A minibinder against a metal-binding protein from Bacillota

We start with a helical minibinder of 71 residues, which rests against a helix and a neighbouring strand of its target, a metal-binding protein from Bacillota. Every structure and every statement about binding here comes from computation, not experiment.

Here is the target: MNYNDKLSKIKGFIYSKGVHLVKDIYPTEIIIDEKVRKYCKQNKCGEYGNNFMCPPFVGSIEDFREELKKYKHGLIVMIKDRIVNGNDENRYYNSAKKLHNILLEVENECKKNYFNNVKVLIGGNCRICNPCVAALGEEKCKYPKKARPSLEAMGIDVVNTCKQIGIVVEFKTDEVMWIGLVLL

Here is the starting binder: MKVNTLEQAEKAIERLFELQAYYEENGELTEEQIDEAYSLFTQLLTKFSDNDEAMELLQQVKPVLKVVYNR

Predicted complex (target, then binder):
Amino acid sequence: MNYNDKLSKIKGFIYSKGVHLVKDIYPTEIIIDEKVRKYCKQNKCGEYGNNFMCPPFVGSIEDFREELKKYKHGLIVMIKDRIVNGNDENRYYNSAKKLHNILLEVENECKKNYFNNVKVLIGGNCRICNPCVAALGEEKCKYPKKARPSLEAMGIDVVNTCKQIGIVVEFKTDEVMWIGLVLL
Amino acid sequence: MKVNTLEQAEKAIERLFELQAYYEENGELTEEQIDEAYSLFTQLLTKFSDNDEAMELLQQVKPVLKVVYNR
């Protein structure tokens, strides 16, 4: 199976899981910006230093820039969901959790289908534990095989990265959009 | 079927809807229908991935996608 056939099969697999859009992105098109990490450090979401998949526990931006050189291709994966009950926080994050699980399945499928290197990044912070046990003072993640960092946690400017490939990220009151990344 | 032009892509998507109707009626696709759907999806995903309208229409044939790719 040649490389394009493998990519097609993985894209078909991703779409079969119910995602709304899969777009090709070259690793060089991924925008990594220190401003994203500075914003994380302001800790407005409460997860900085309180989630093992967030800074400062995740590696430096420079380490991630170097790691990106190992990958030949990327897939932006987008899921949308409609928010019917305004302030329903559980509804808001259900699709982020769904995307997290889909991306774990995609990672496993890529490894089984002869991709030598694969890395996935999720949309939103890791929510396997709510709250993460880092916030409780534990020294290590309870689910190291399933926990994944987000694009933002790794310093990716999601909005401008998506704009590069024709995806408009809008923050609507009646719709949520979560962006994941598959590196191959 | 060859899927090289936008008109051919539209016909391929129409055919996938027909296969979905068959699946909804019969609870399965034949082996020949699975091979046909795989060929059409492969061409759409490799040649029309930048066509957002075409990719959005794939959402509407998710049962066929599942039969082909979730086995």
């Amino acid at each position: 199976m040649n490389y394009n056939d493998k990519l097609s099969k993985i894209k078909g697999f991703i779409y079969s899981k119910g995602v709304h859009l899969v777009k090709d992105i070259y690793p060089t098109e991924i925008i990594i910006d220190e401003k994203v990490r500075k914003y994380c450090k302001q800790n407005k979401c409460g997860e900085y230093g309180n989630n093992f998949m967030c800074p400062p526990f995740v590696g430096s931006i420079e380490d991630f820039r170097e790691e990106l050189k190992k990958y030949k291709h990327g897939l932006i994966v987008m899921i949308k969901d409609r928010i019917v009950n305004g302030n329903d926080e559980n509804r808001y994050y259900n699709s982020a959790k769904k995307l997290h699980n889909i991306l774990l399945e995609v990672e496993n499928e890529c490894k089984k289908n002869y991709f030598n290197n694969v890395k996935v990044l999720i949309g939103g912070n890791c929510r396997i534990c709510n709250p993460c046990v880092a916030a409780l003072g534990e020294e290590k993640c309870k689910y190291p095989k399933k926990a994944r960092p987000s694009l933002e946690a790794m310093g990716i400017d999601v909005v401008n990265t998506c704009k590069q490939i024709g995806i408009v990220v809008e923050f609507k009151t009646d719709e949520v959009m979560w962006i994941g990344l598959v590196l191959l | 079927m060859k899927v090289n032009t936008l008109e051919q892509a539209e016909k391929a998507i129409e055919r996938l809807f027909e296969l979905q109707a068959y699946y909804e009626e019969n609870g399965e696709l034949t082996e020949e229908q699975i091979d046909e759907a795989y060929s059409l999806f492969t061409q759409l995903l490799t040649k029309f991935s930048d066509n957002d309208e075409a990719m959005e229409l794939l959402q509407q044939v998710k049962p066929v996608l599942k039969v082909v790719y979730n086995r």

The binder's L45, M55 and L65, from its second, third and fourth helices, gather around target Y15. Binder Y69 lies along the same target helix, while binder D52 reaches the strand to form a salt bridge with target K23. Each round makes replacements in the best binder so far, which we will call the baseline.

Round one combines S49→D and N70→Y. Loop residue S49 grazes target K11, K23 and D24, and N70 hydrogen bonds to target K17. The pair is expected to reduce affinity sharply, and no reliable binding pose emerges. Aspartate may be repelled by target D24, or tyrosine may forfeit the hydrogen bond.

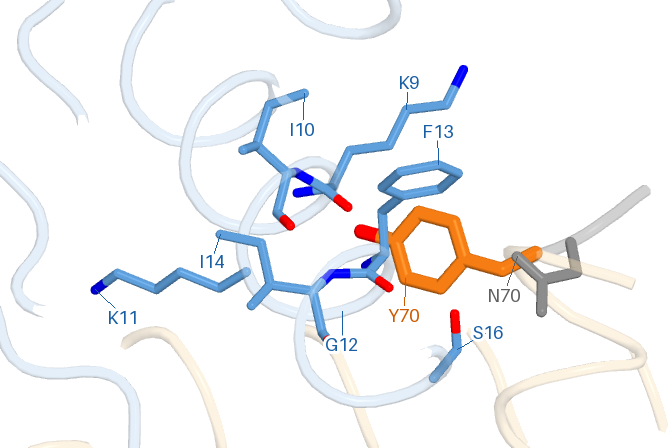
N70→Y is overlaid on the earlier pose near target F13 and S16, with the old side chain gray, the new one orange and target residues blue. These views use one predicted model apiece and draw its polar contacts as dashes; the description keeps to bonds found in a majority of the models.

Round two pairs S49→D, at that same light contact, with L45→Y, where the leucine rests against target K11 and Y15. Affinity is expected to fall steeply, and the binder's placement becomes uncertain. Tyrosine could be too bulky for the leucine's space, although the aspartate could equally be responsible.

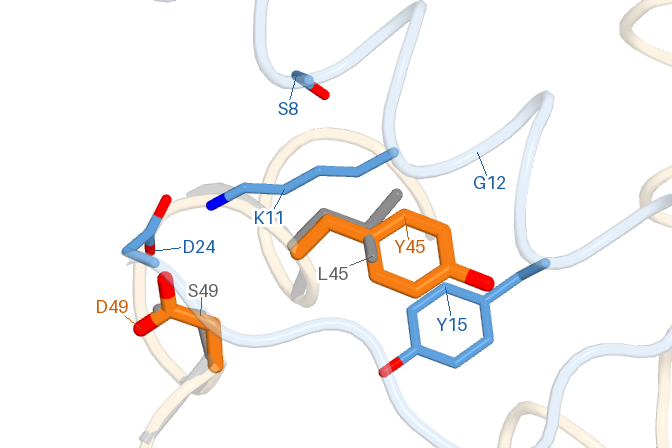
S49→D and L45→Y are overlaid on the earlier pose beside target K11, Y15 and D24.

In round three we have T46→N, at a second-helix threonine that brushes target N4 and S8. This alone is expected to reduce affinity greatly, leaving no dependable pose. Such faint contacts do not explain so large a loss.

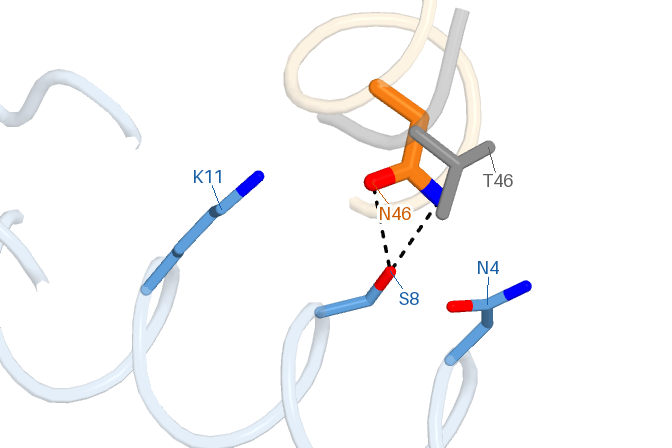
T46→N appears with target N4, S8 and K11.

Round four brings D50→E and N70→Y. D50 only skims target K23, while N70 has its hydrogen bond to target K17. A large reduction in affinity is expected, and the new contacts cannot be assigned. Both variants containing Y70 fare badly, which casts suspicion on it, but neither tests it alone.

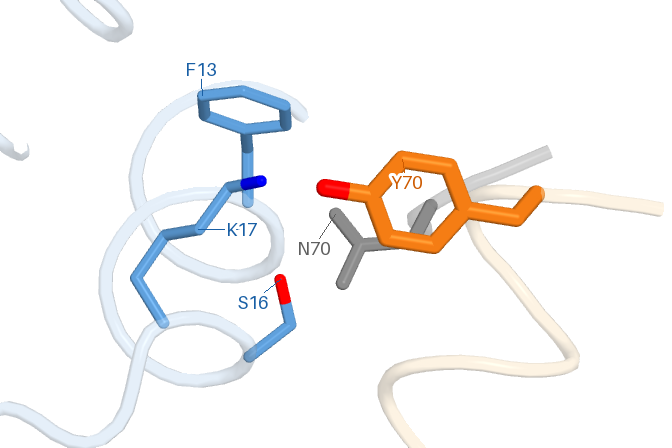
N70→Y is overlaid on the earlier pose beside target F13, S16 and K17.

Round five tries S49→T, at the serine near target K11, K23 and D24, together with K66→H, whose lysine lies against target S16. These are expected to enhance affinity, and both enter the baseline. T49 hydrogen bonds to target K11, while H66 only grazes target S16. Elsewhere, binder L58 settles against target Y15, and binder D50 comes close to the like-charged target D24. The added bond and packing plausibly outweigh that repulsion, though we cannot divide the credit between the replacements.

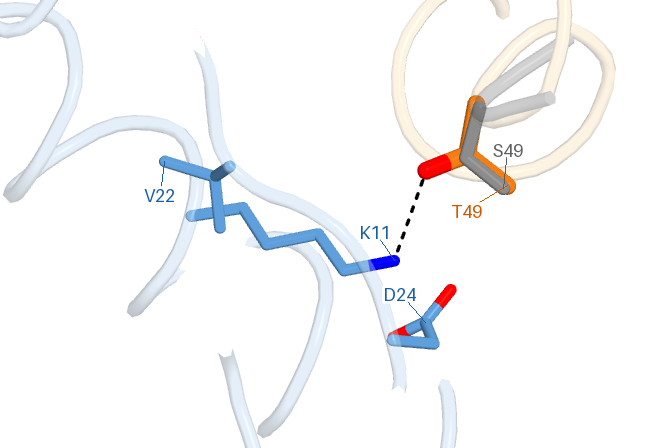
S49→T is shown with target K11, V22 and D24.

Round six reverses a charge with K62→D, at a lysine now in faint contact with target G18. The expected result is much lower affinity, with no settled pose. Target G18 lies just past the end of a helix, where exposed backbone oxygens may favor a positive neighbour over a negative one.

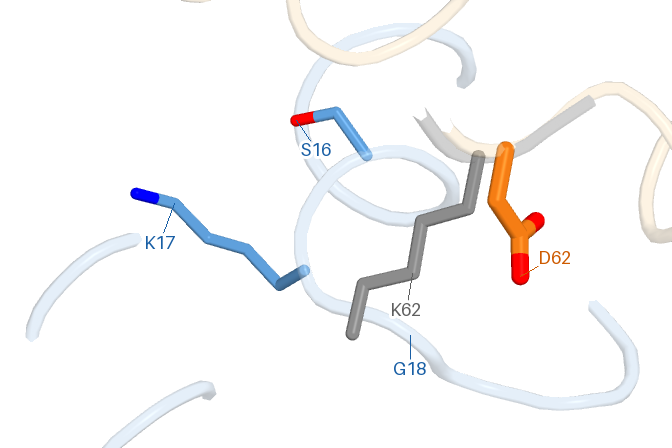
K62→D sits near target S16, K17 and G18.

For round seven, consider Y69→H. The tyrosine covers target K9, G12 and F13. Histidine is expected to reduce affinity severely, and the binder can no longer be placed with confidence. Glycine leaves an open patch on a helix, which a broad ring probably covers better than a smaller, more polar one.

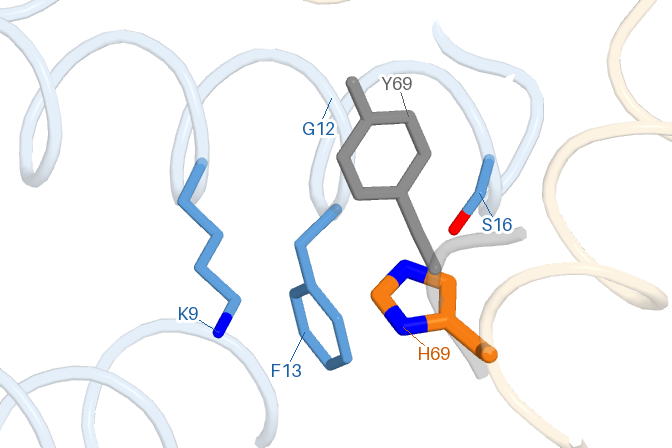
Y69→H is overlaid on the earlier pose against target K9, G12 and F13.

Round eight joins D50→R, at the aspartate near target D24, with L65→N, at the leucine against target Y15 and S16. Together they are expected to reduce affinity heavily, and no trustworthy complex results. Arginine should relieve the charge repulsion, so losing the hydrophobic leucine seems the likelier cause, though neither is isolated.

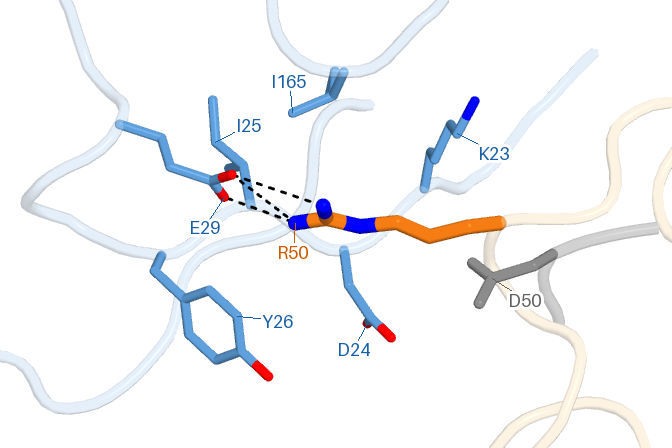
D50→R is shown near target K23, D24 and E29.

Round nine makes Q59→T in the third helix, where the glutamine hydrogen bonds to the backbone of target V19. This replacement is expected to enhance affinity, and we carry it forward. The threonine now sits against target Y15. A compact side chain touching that ring may be worth more than a hydrogen bond from a long, flexible one.

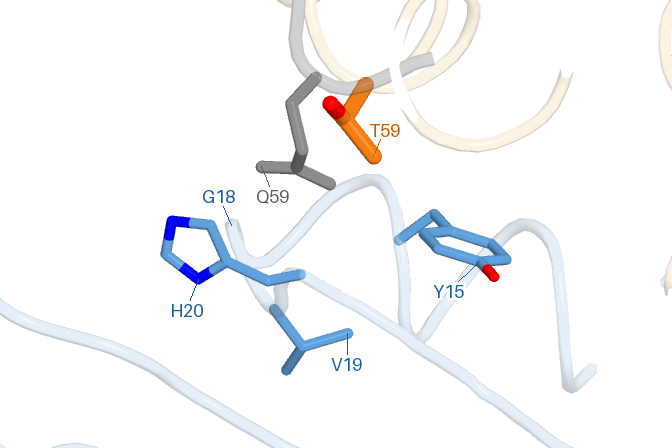
Q59→T appears beside target Y15, V19 and H20.

Round ten applies D52→E to the salt bridge with target K23. Affinity is expected to drop, so D52 stays. The glutamate makes no lasting contact with the target. Since the charge is unchanged, the extra methylene presumably puts the carboxylate out of position.

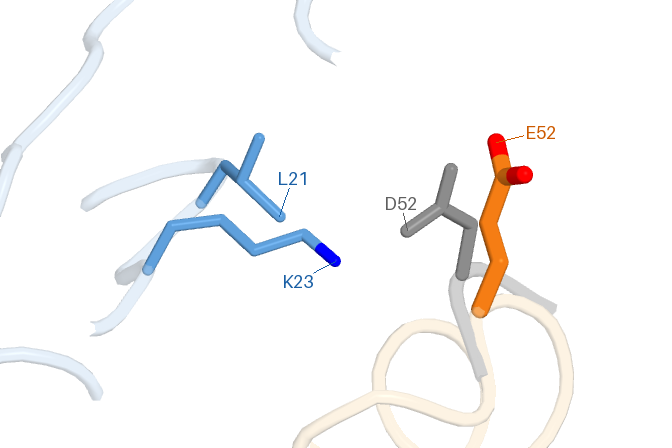
D52→E is shown with target L21 and K23.

Round eleven introduces T49→D and Y69→E. In this baseline T49 only brushes target K11, V22, K23 and D24, and Y69 lies over target G12 and F13. We get a far lower expected affinity and no clear pose. Glutamate probably cannot stand in for the ring, and aspartate may again be repelled by target D24.

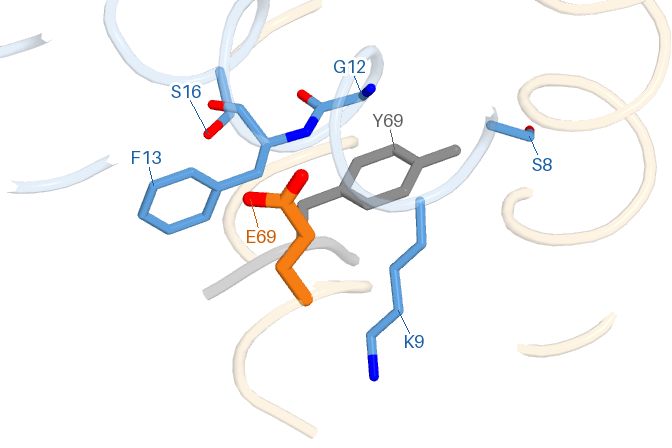
Y69→E is overlaid on the earlier pose near target K9, G12 and F13.

In round twelve, T49→S restores serine at that lightly touching loop position, and L65→T replaces the leucine on target Y15 and S16. The combination is expected to reduce affinity greatly, leaving the binding arrangement unresolved. The starting design docks with serine, which points tentatively to threonine being too short and polar for position 65.

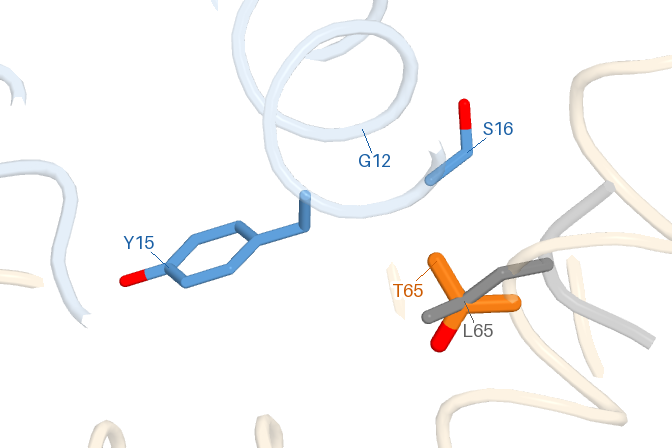
L65→T faces target G12, Y15 and S16.

Round thirteen takes the same leucine through L65→I and adds H66→Y, where histidine skims target S16. Expected affinity is essentially unchanged, and the baseline stands. I65 keeps the contacts with target Y15 and S16, and Y66 stays as peripheral as histidine. Binder T59 gains contact with target H20, while binder L58 loses target Y15. Those shifts may cancel, and isoleucine appears an adequate substitute in this pairing.

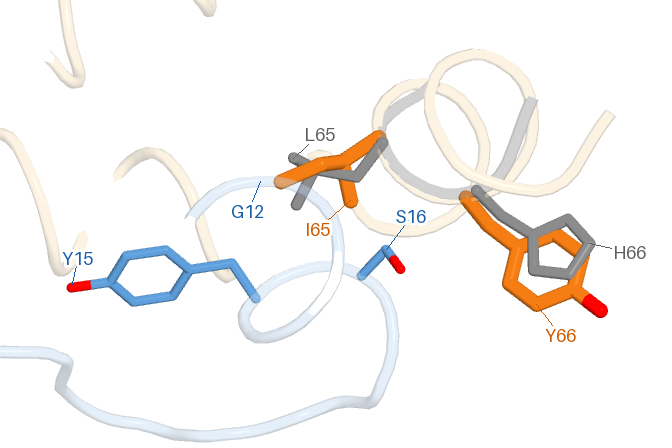
L65→I and H66→Y appear with target G12, Y15 and S16.

Round fourteen is L45→M, at the leucine lodged against target K11 and Y15. It is expected to reduce affinity drastically, and no convincing pose remains. Methionine is hydrophobic too, so the site seems to need leucine's compact, branched shape, a reading that also fits the earlier tyrosine variant.

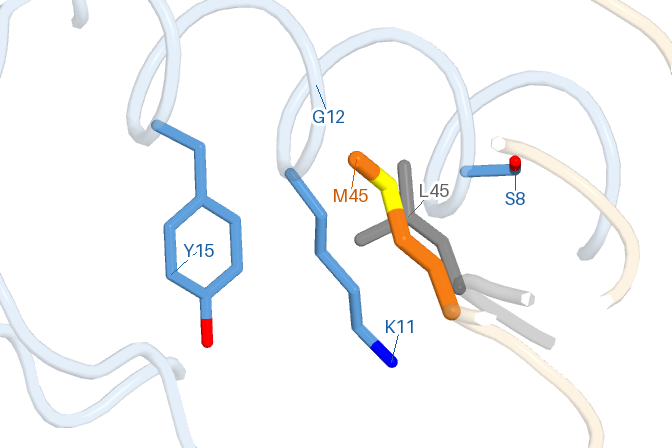
L45→M is shown beside target K11, G12 and Y15.

Round fifteen couples L58→M with H66→Y. The leucine leans on target Y15, and the histidine grazes target S16. Here affinity is expected to be enhanced, and both replacements join the baseline. M58 still meets target Y15 and Y66 still just reaches target S16, so their contacts do not explain the gain. Flexible methionine may fit the ring more closely, but it is never tested alone.

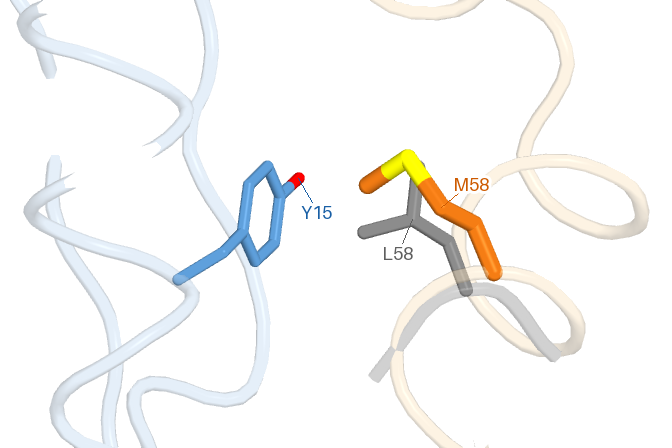
L58→M lies next to target Y15.

With round sixteen comes T42→N, at a second-helix threonine in slight contact with target S8. The replacement is expected to reduce affinity and is left behind. N42 touches that serine just as lightly, and binder T46 even gains a hydrogen bond to it. The contacts offer no clear reason for the loss.

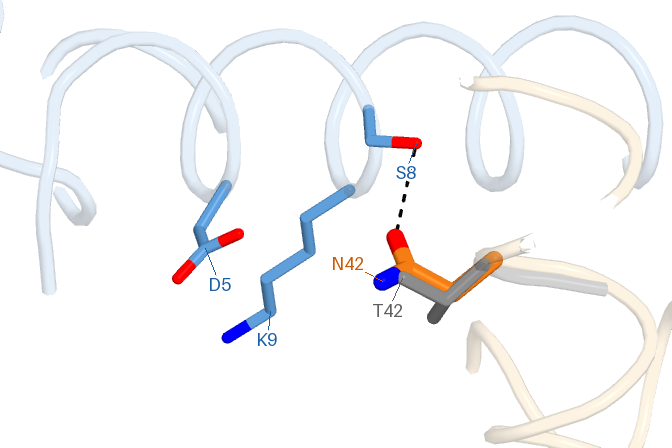
T42→N appears with target D5, S8 and K9.

Round seventeen makes L65→F, at the leucine against target Y15 and S16. Phenylalanine is expected to reduce affinity by a wide margin. It keeps both contacts and adds target G12, but binder T49 loses the hydrogen bond to target K11 that it makes in this baseline, and binder D50 draws away from target D24. The larger ring may be levering the binder's loop off the target.

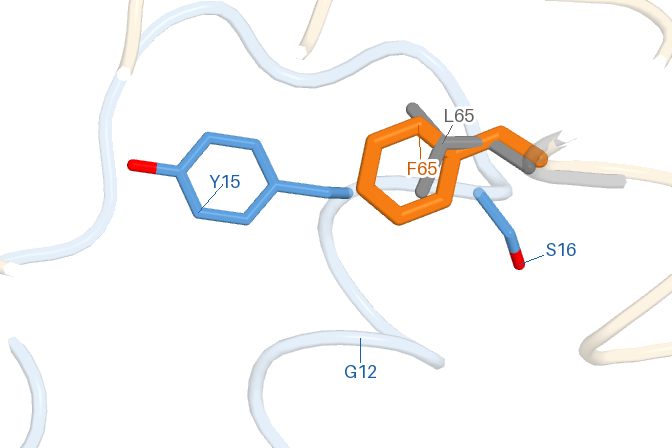
L65→F is shown against target G12, Y15 and S16.

The best design is therefore the one from round fifteen, carrying S49→T, L58→M, Q59→T and K66→Y. Its interface is confidently predicted, and its expected affinity is far higher than that of the starting design.

Here is its sequence: MKVNTLEQAEKAIERLFELQAYYEENGELTEEQIDEAYSLFTQLLTKFTDNDEAMELMTQVKPVLYVVYNR

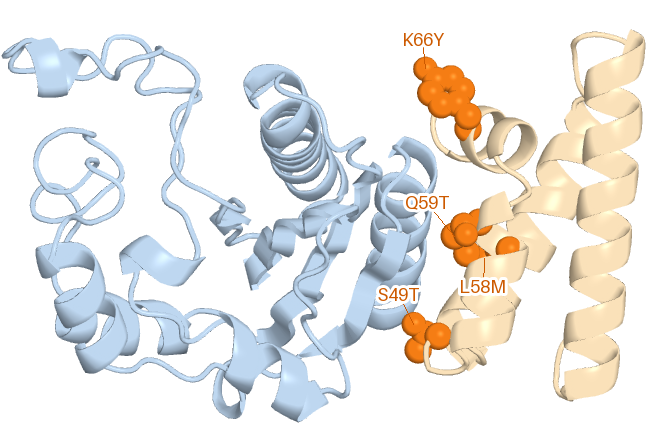
The whole final complex shows the target in pale blue and the binder in pale orange, with side chains that differ from the start as orange spheres.

So what does this target want? The predictions favor a closely fitted cluster around target Y15, made of binder L45, M58, T59 and L65. Position 45 prefers leucine even over methionine. Position 65 suits a medium, branched hydrophobic side chain, leucine or perhaps isoleucine, while variants with polar or aromatic residues there fare much worse. Beside this cluster, tyrosine is favored at position 69, covering target G12 and F13.

Around the edge, the predictions favor threonine at binder position 49 near target K11, a short acid at 52 for target K23, and asparagine at 70, hydrogen bonding to target S16 and K17. They argue against aspartate at 62 and probably at 49, glutamate at 52, and asparagine at 42 or 46, even though those two threonines scarcely reach the target.